Mutating an antibody Fv against a putative pterin-4-alpha-carbinolamine dehydratase

The starting design was an antibody Fv modelled against a putative pterin-4-alpha-carbinolamine dehydratase from Microlunatus, which it met mainly through its heavy chain.

Target: MPRLLTSEDVAVQLRDLPGWAYADDRLVREVQLATFAAALDLVVAVGGEAEEMNHHPDVDLRYDRVRFALWTHVAGGVTQYDVELAHRISALLP

Starting design: VH: QITLKESGPTLVKPTQTLTLTCTFSGFSKKKSNINASWIRQPPGKALEWLASIDMFDDKDNNPSLKSRLTVTKDTSKNQVVLTMTNMDPVDTATYYCARMILTWDDGFLIDIWGQGTLVTVSS VL: DIQMTQSPSSLSTSVGDRVTITCRASQDISNQLAWYQQKPGKAPKLLIYAASTLQSGVASRFSGSGSGTDFTFTISSLQPEDVATYFCQQYEKFPFTFGQGTKLEIK

Folding the sequences together gives this model.
């Protein structure tokens, strides 16, 4: 079972995740892109990373805005798997 | 397709340390995605889980084997290594490595097994 | 530790027959149960996970059911290539534990 991080652990991890926030036991990131097509391309690219990890974000796509929310279901919160996915998503941002 | 292959000695003497290597092949370039378990099957007996290591080097050992087990990972070589100390004839078994994946609910599932290697412990 | 009790230990039946194998957990494991097929000298192969979910590429004659402590594995119509040992495994928590296996043969 993936290990649940404490809020102190998450705070340490967030130092290296600019633009991400910890809320409601989730890592959250919202991005605005230039166009709907660019937002959709980002979702597809993030989907590729998620499939590679077998660990998937909650995704909310609204026109040129995308919101990612990351958590580990069996742990009931944020684990190293969510932190790693956040880093991979950040690497895909323009 | 991802495949796993166990390698190491097939014969060890009592009290010796067994070292087995599992080599992963056929997957993407993401080296940090290795989650693995070691399992053994003594002749005519049920499978017994030994140890696991995840992509973040979190480790779990079967408590029945206490500190005899060490599992490590070399991501540059796509290898997972099991070390088992103080071998005894009762440890004679086929040793398997296996891949774990996260399920939709983020539990660990063994989805791919290696072919196994028989290790005999005998004078 | 969660003990897995599998029944029967062996089974001999005819091509085309329905095969049923059961697995009982010593405590509630929800649906965290997998079924494997192992042919002699070969690696085990995952058939079913989450008690009833068929692994990609596995023939539809294989199925599973159950939740909690009582689980059933079914081959709807036995084929010659299904001769193997079948075993269940709980993955609800470490240590992972396995049923002792059911050796399936054709009469």
């Amino acid at each position: 079972m993936p290990r649940l991080l404490t809020s102190e652990d998450v705070a340490v991890q967030l130092r290296d995740l600019p633009g991400w926030a910890y809320a409601d036991d989730r890592l959250v990131r919202e991005v605005q892109l230039a166009t709907f097509a660019a937002a959709l391309d980002l979702v597809v690219a993030v989907g590729g990373e998620a499939e590679e990890m077998n660990h998937h974000p909650d995704v909310d796509l609204r026109y040129d805005r995308v919101r990612f929310a990351l958590w580990t279901h069996v742990a009931g919160g944020v684990t190293q798997y969510d932190v790693e996915l956040a880093h991979r998503i950040s690497a895909l941002l323009p | 397709q991802i495949t796993l292959k166990e390698s190491g000695p097939t014969l060890v003497k009592p009290t010796q340390t067994l070292t087995l290597t599992c080599t992963f092949s056929g997957f993407s370039k993401k080296k940090s995605n290795i989650n693995a378990s070691w399992i053994r099957q003594p002749p005519g007996k049920a499978l017994e889980w030994l140890a696991s290591i995840d992509m973040f080097d979190d480790k779990d050992n079967n408590p029945s084997l206490k500190s005899r087990l060490t599992v490590t990972k070399d991501t540059s070589k796509n290898q997972v290594v099991l070390t088992m100390t103080n071998m005894d004839p009762v440890d004679t078994a086929t040793y398997y490595c296996a891949r774990m994946i996260l399920t939709w609910d983020d539990g660990f599932l063994i989805d791919i097994w290696g072919q196994g290697t028989l290790v005999t412990v005998s004078s | 530790d969660i003990q897995m009790t599998q029944s029967p230990s062996s089974l001999s039946t005819s091509v085309g027959d329905r095969v049923t194998i059961t697995c009982r957990a010593s405590q509630d494991i929800s649906n965290q149960l997998a079924w494997y097929q192992q042919k002699p000298g070969k690696a085990p192969k995952l058939l079913i996970y989450a008690a009833s979910t068929l692994q990609s590429g596995v023939a539809s004659r294989f199925s599973g059911s159950g939740s909690g402590t009582d689980f059933t594995f079914t081959i709807s119509s036995l084929q010659p290539e299904d001769v193997a040992t079948y075993f269940c495994q709980q993955y609800e928590k470490f240590p992972f534990t396995f049923g002792q296996g059911t050796k399936l043969e054709i009469k």

Residues were numbered sequentially along each chain, not by an antibody scheme. CDR-H1 reached target helix residues E49, E52, Y81 and R88. CDR-H2 covered target Q80, Y81 and E84 and formed salt bridges with R3. CDR-H3 lay against target Y81 and the loops carrying M1, P2, H55 and T72 to V74. Structures and effects were computed, not measured, with each effect drawn from comparing predicted interfaces. Each mutant was built on the best design so far, called the reference.

1. Heavy-chain S28Y, N33F and I101Y were combined. S28 had hydrogen-bonded to target E52 and N33 to target R88, while I101 grazed target N54. Compared with the reference, the mutant was predicted to reduce affinity and was dropped. It had no reliable pose. Lost hydrogen bonds or aromatic crowding could have contributed, but no mutation could be singled out.

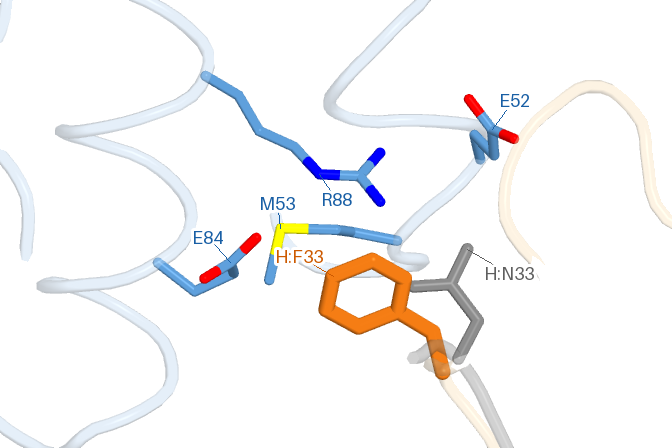
Heavy-chain N33F, with the old side chain gray, the new one orange, and target E52, M53, E84 and R88 blue. Here and below, any dashes link polar atoms that lie close in one sampled model; the text goes by what most predictions agree on, which may be fewer bonds.

2. Heavy-chain F108M replaced a CDR-H3 ring that rested against target M1, P2 and Y81. The modelled grip was tighter than before, and the mutant became the reference. Methionine kept target M1 and P2, and light-chain F94 also reached M1. Heavy-chain K29 replaced K30 against target E52. A flexible side chain may have let the target's N-terminus settle closer to the light chain.

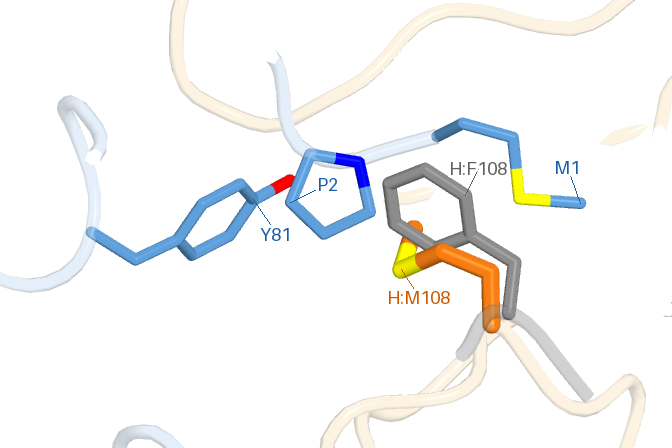
Heavy-chain F108M with target M1, P2 and Y81.

3. Heavy-chain D60L and L102S came with light-chain F96I. D60 had formed a salt bridge with target R3, L102 had contacted target H55 and Y81, and F96 target M1. If tested, the mutant was expected to come out far behind the reference, and it was discarded. It could not be placed confidently. Losing a charge pair and hydrophobic packing together was a plausible cause.

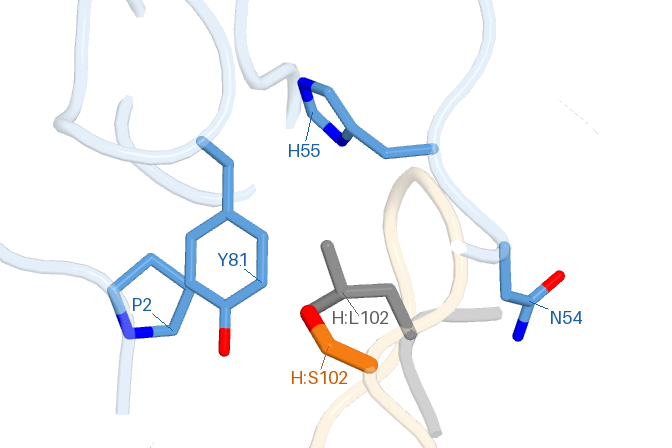
Heavy-chain L102S with target P2, N54, H55 and Y81.

4. Light-chain E92L changed a CDR-L3 glutamate that only brushed target M1. It was predicted to roughly preserve affinity, and the reference stood. Leucine made the same marginal contact, probably too slight for its hydrophobicity to matter.

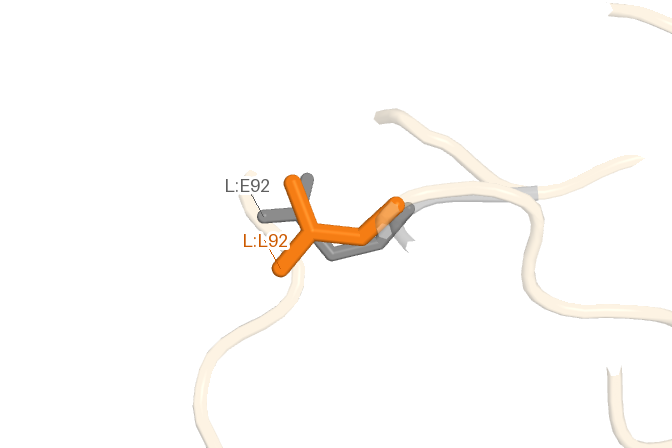
Light-chain E92L, with no target residue close enough to draw.

5. Heavy-chain G107Y added a ring where CDR-H3 had skimmed target V74. The computed grip was tighter than before, and the mutation was carried forward. Tyrosine lay against both target M1 and V74, apparently covering hydrophobic surface that glycine could not reach.

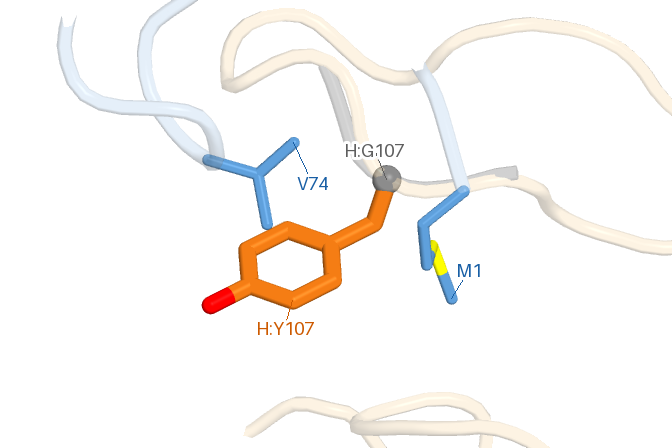
Heavy-chain G107Y with target M1 and V74.

6. Heavy-chain W104G removed a CDR-H3 side chain that had little contact with target H73. In a test, it was expected to finish about level with the reference, so tryptophan stayed. Glycine still grazed that histidine, suggesting that the large ring contributed little.

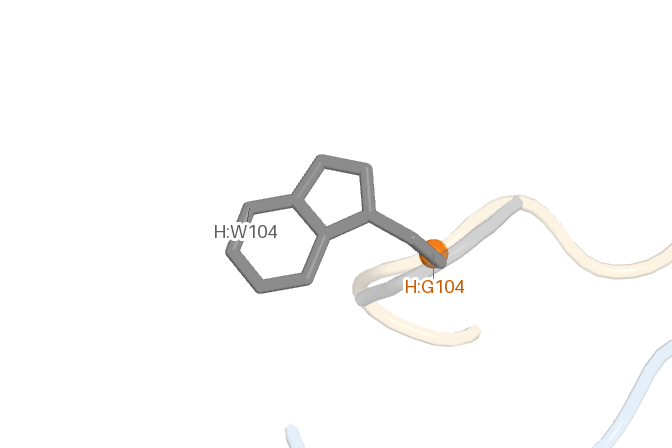
Heavy-chain W104G, with no target residue near enough to show.

7. Light-chain Q32E put a charge at a CDR-L1 position with no persistent target contact. It was predicted to leave affinity about unchanged and was not kept. Glutamate found no steady partner either, which probably explained the indifference.

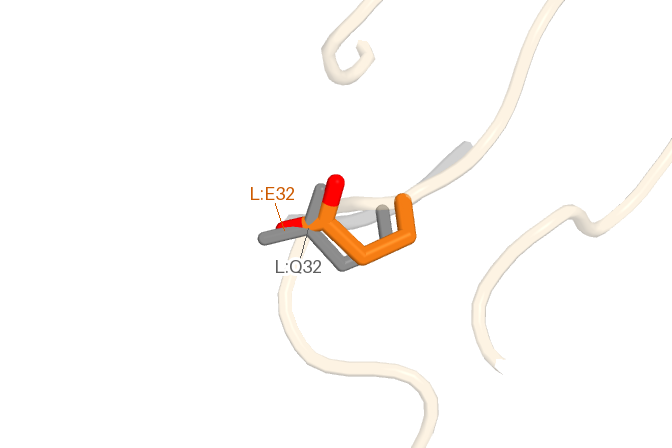
Light-chain Q32E, with no target residue within drawing range.

8. Heavy-chain L102S, on its own, changed the CDR-H3 leucine now seated against target N54, H55 and Y81. The modelled grip was far looser than before, and leucine was retained. Serine made only a backbone hydrogen bond to target N54. Heavy-chain D105 and D106 lost their hydrogen bonds to target V74 and H55, respectively, although heavy-chain W104 and D105 found other contacts. Leucine seemed to supply packing and perhaps to brace the loop.

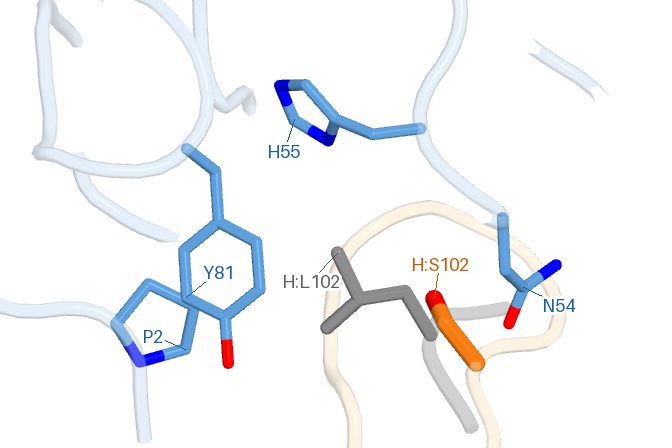
Heavy-chain L102S beside target P2, N54, H55 and Y81.

9. Heavy-chain F56I and L102N were joined by light-chain F96M. F56 had covered target Q80, Y81 and E84, L102 target N54, H55 and Y81, and F96 target M1. If tested, the mutant was expected to fall far behind the reference, and it was set aside. No dependable pose emerged. Disturbing several packing sites was a likely cause, though their shares could not be separated.

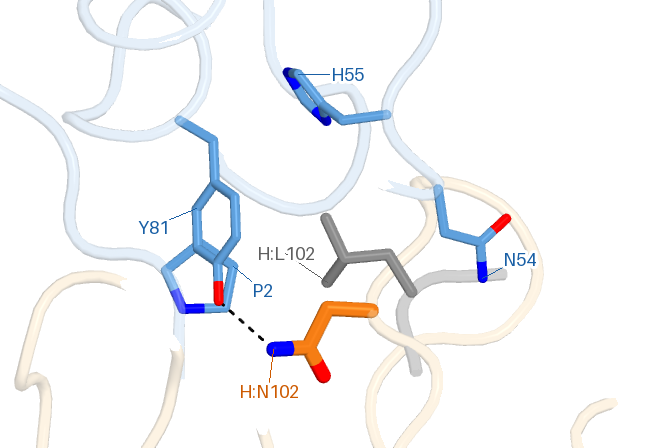
Heavy-chain L102N with target P2, N54, H55 and Y81.

10. Heavy-chain K31Y, S32D and N35Q altered CDR-H1. Only N35 had held a steady contact, a hydrogen bond to target Y81. Together they were predicted to enhance affinity, and all entered the reference. Q35 kept that bond and also packed against the ring, while heavy-chain D54 lost its own bond to target Y81. Heavy-chain Y31 brushed target R88, and heavy-chain D32 had no steady partner. Glutamine's longer reach may have helped, but no mutant isolated it.

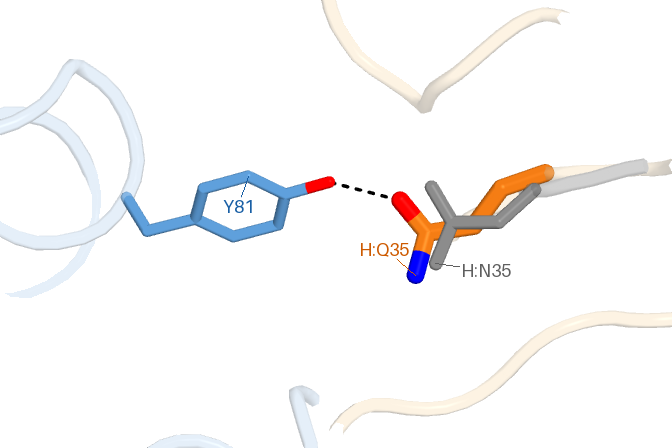
Heavy-chain N35Q with target Y81.

11. Heavy-chain L102S was repeated on the updated reference, where leucine still met target N54, H55 and Y81. The predicted grip was again far looser, and the mutation was rejected. Serine scarcely reached target N54 and Y81. New contacts from heavy-chain Y31 to target E52 and heavy-chain D54 to target Y81 did not compensate. The neighbouring CDR-H3 bonds survived this time, pointing to lost packing as the common cause.

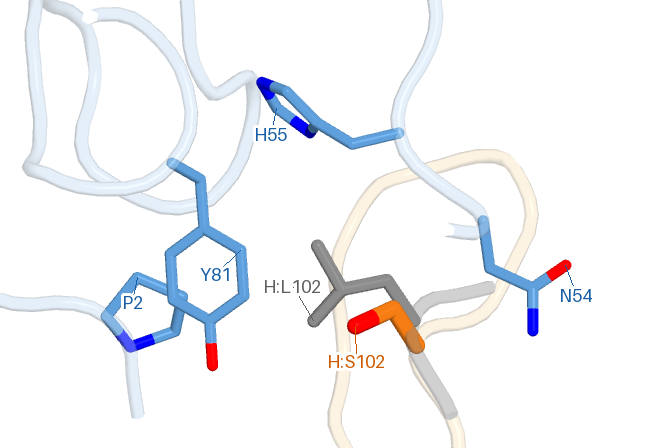
Heavy-chain L102S near target P2, N54, H55 and Y81.

12. Light-chain E92L was also repeated, with glutamate still at the fringe of target M1. If tested, it was expected to come out about level with the reference, and it was left out. Leucine again made only a glancing contact, consistent with a peripheral position.

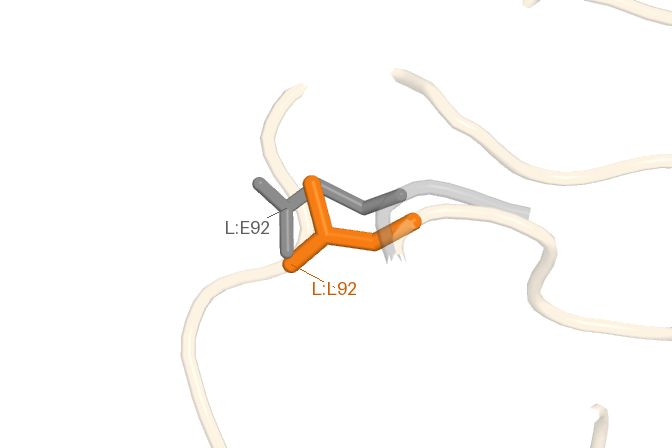
Light-chain E92L, with no target residue close enough to appear.

13. Heavy-chain M108F restored the starting residue where methionine now touched target M1, P2 and Y81. Compared with the reference, it was predicted to reduce affinity, so methionine stayed. Phenylalanine reached the same residues, but light-chain F94 and F96 both lost target M1. As in mutant 2, methionine's advantage seemed to lie in letting its neighbours pack.

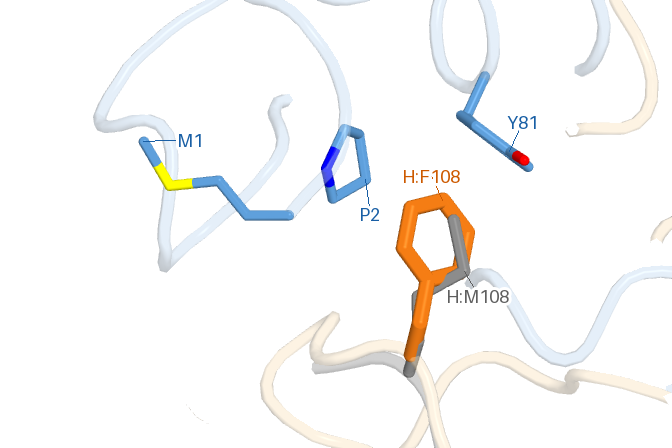
Heavy-chain M108F with target M1, P2 and Y81.

14. Heavy-chain F56Q put an amide in place of the CDR-H2 ring lying across target Q80, Y81 and E84. The computed grip was far looser than before, and the reference stood. No trustworthy pose was found. A flexible polar side chain was presumably a poor substitute for a flat aromatic face on this helix.

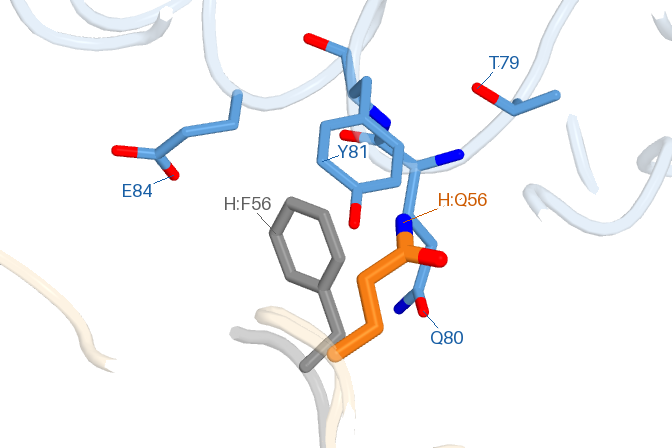
Heavy-chain F56Q laid onto the earlier design's pose, with target T79, Q80, Y81 and E84.

15. Heavy-chain D106R reversed a CDR-H3 charge. Aspartate had hydrogen-bonded to target H55 and H73, including the H73 backbone, and rested on T72. In a test, the mutant was expected to trail the reference by a wide margin, and it was dropped. Arginine kept only target T72. Heavy-chain D58 and D60 lost their salt bridges to target R3, and heavy-chain N33 its bond to the target E52 backbone, despite gains elsewhere. The long cation probably could not replace a compact hydrogen-bond acceptor and shifted the interface.

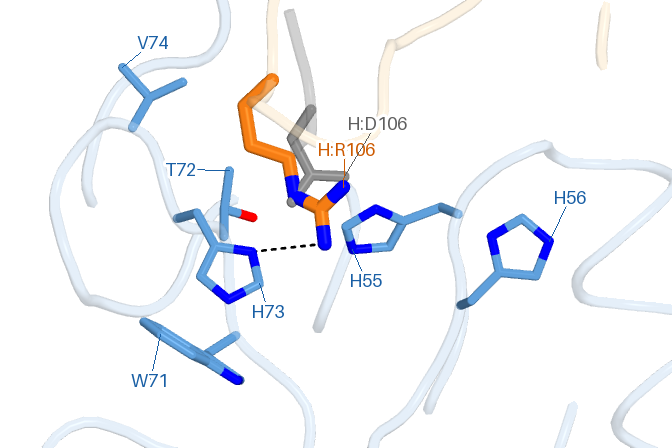
Heavy-chain D106R with target H55, H56, W71, T72, H73 and V74.

16. Heavy-chain D54V changed a CDR-H2 aspartate that now only grazed target Y81. It was predicted to reduce affinity greatly and was not kept. The mutant had no reliable pose, and aspartate's faint contact did not explain so large a loss. It may have supported the shape of the loop carrying heavy-chain F56.

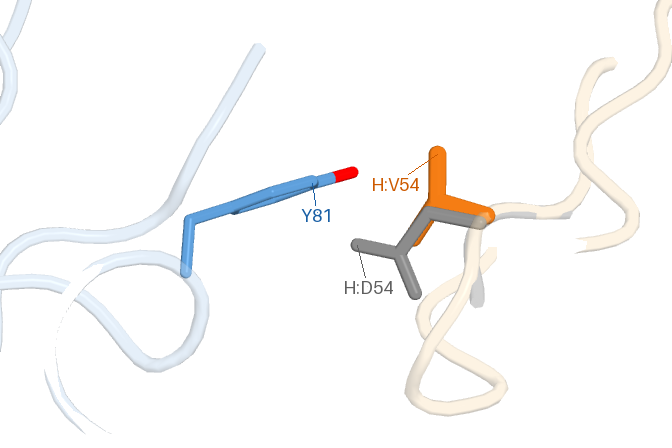
Heavy-chain D54V with target Y81.

The best design overall was mutant 10, carrying heavy-chain K31Y, S32D, N35Q, G107Y and F108M. Its interface was modelled with confidence, and it was predicted to bind far better than the starting design.

Final design: VH: QITLKESGPTLVKPTQTLTLTCTFSGFSKKYDNIQASWIRQPPGKALEWLASIDMFDDKDNNPSLKSRLTVTKDTSKNQVVLTMTNMDPVDTATYYCARMILTWDDYMLIDIWGQGTLVTVSS VL: DIQMTQSPSSLSTSVGDRVTITCRASQDISNQLAWYQQKPGKAPKLLIYAASTLQSGVASRFSGSGSGTDFTFTISSLQPEDVATYFCQQYEKFPFTFGQGTKLEIK

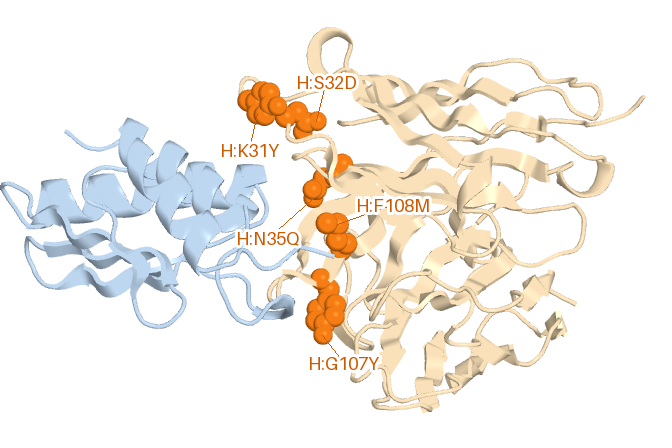
The whole final complex, with the target pale blue, the binder pale orange and side chains that differ from the start as orange spheres.

The predictions favored a binder that surrounded target Y81, with an aromatic ring at heavy-chain 56 and a hydrophobic leucine at heavy-chain 102. Heavy-chain Q35 added packing and a hydrogen bond there, though its benefit was seen only alongside Y31 and D32. Around target M1, they favored tyrosine at heavy-chain 107, reaching across to target V74, and flexible methionine at heavy-chain 108, with light-chain F94 and F96 close by. The target's H55 and H73 suited a short acceptor, heavy-chain D106. Heavy-chain D58 and D60 paired with target R3, although neither was changed alone.

The changes to avoid were serine at heavy-chain 102, glutamine at 56, arginine at 106, valine at 54 and, less severely, phenylalanine at 108. The substitutions tried at heavy-chain 104 and light-chain 32 and 92, on or beyond the rim of the interface, made little predicted difference.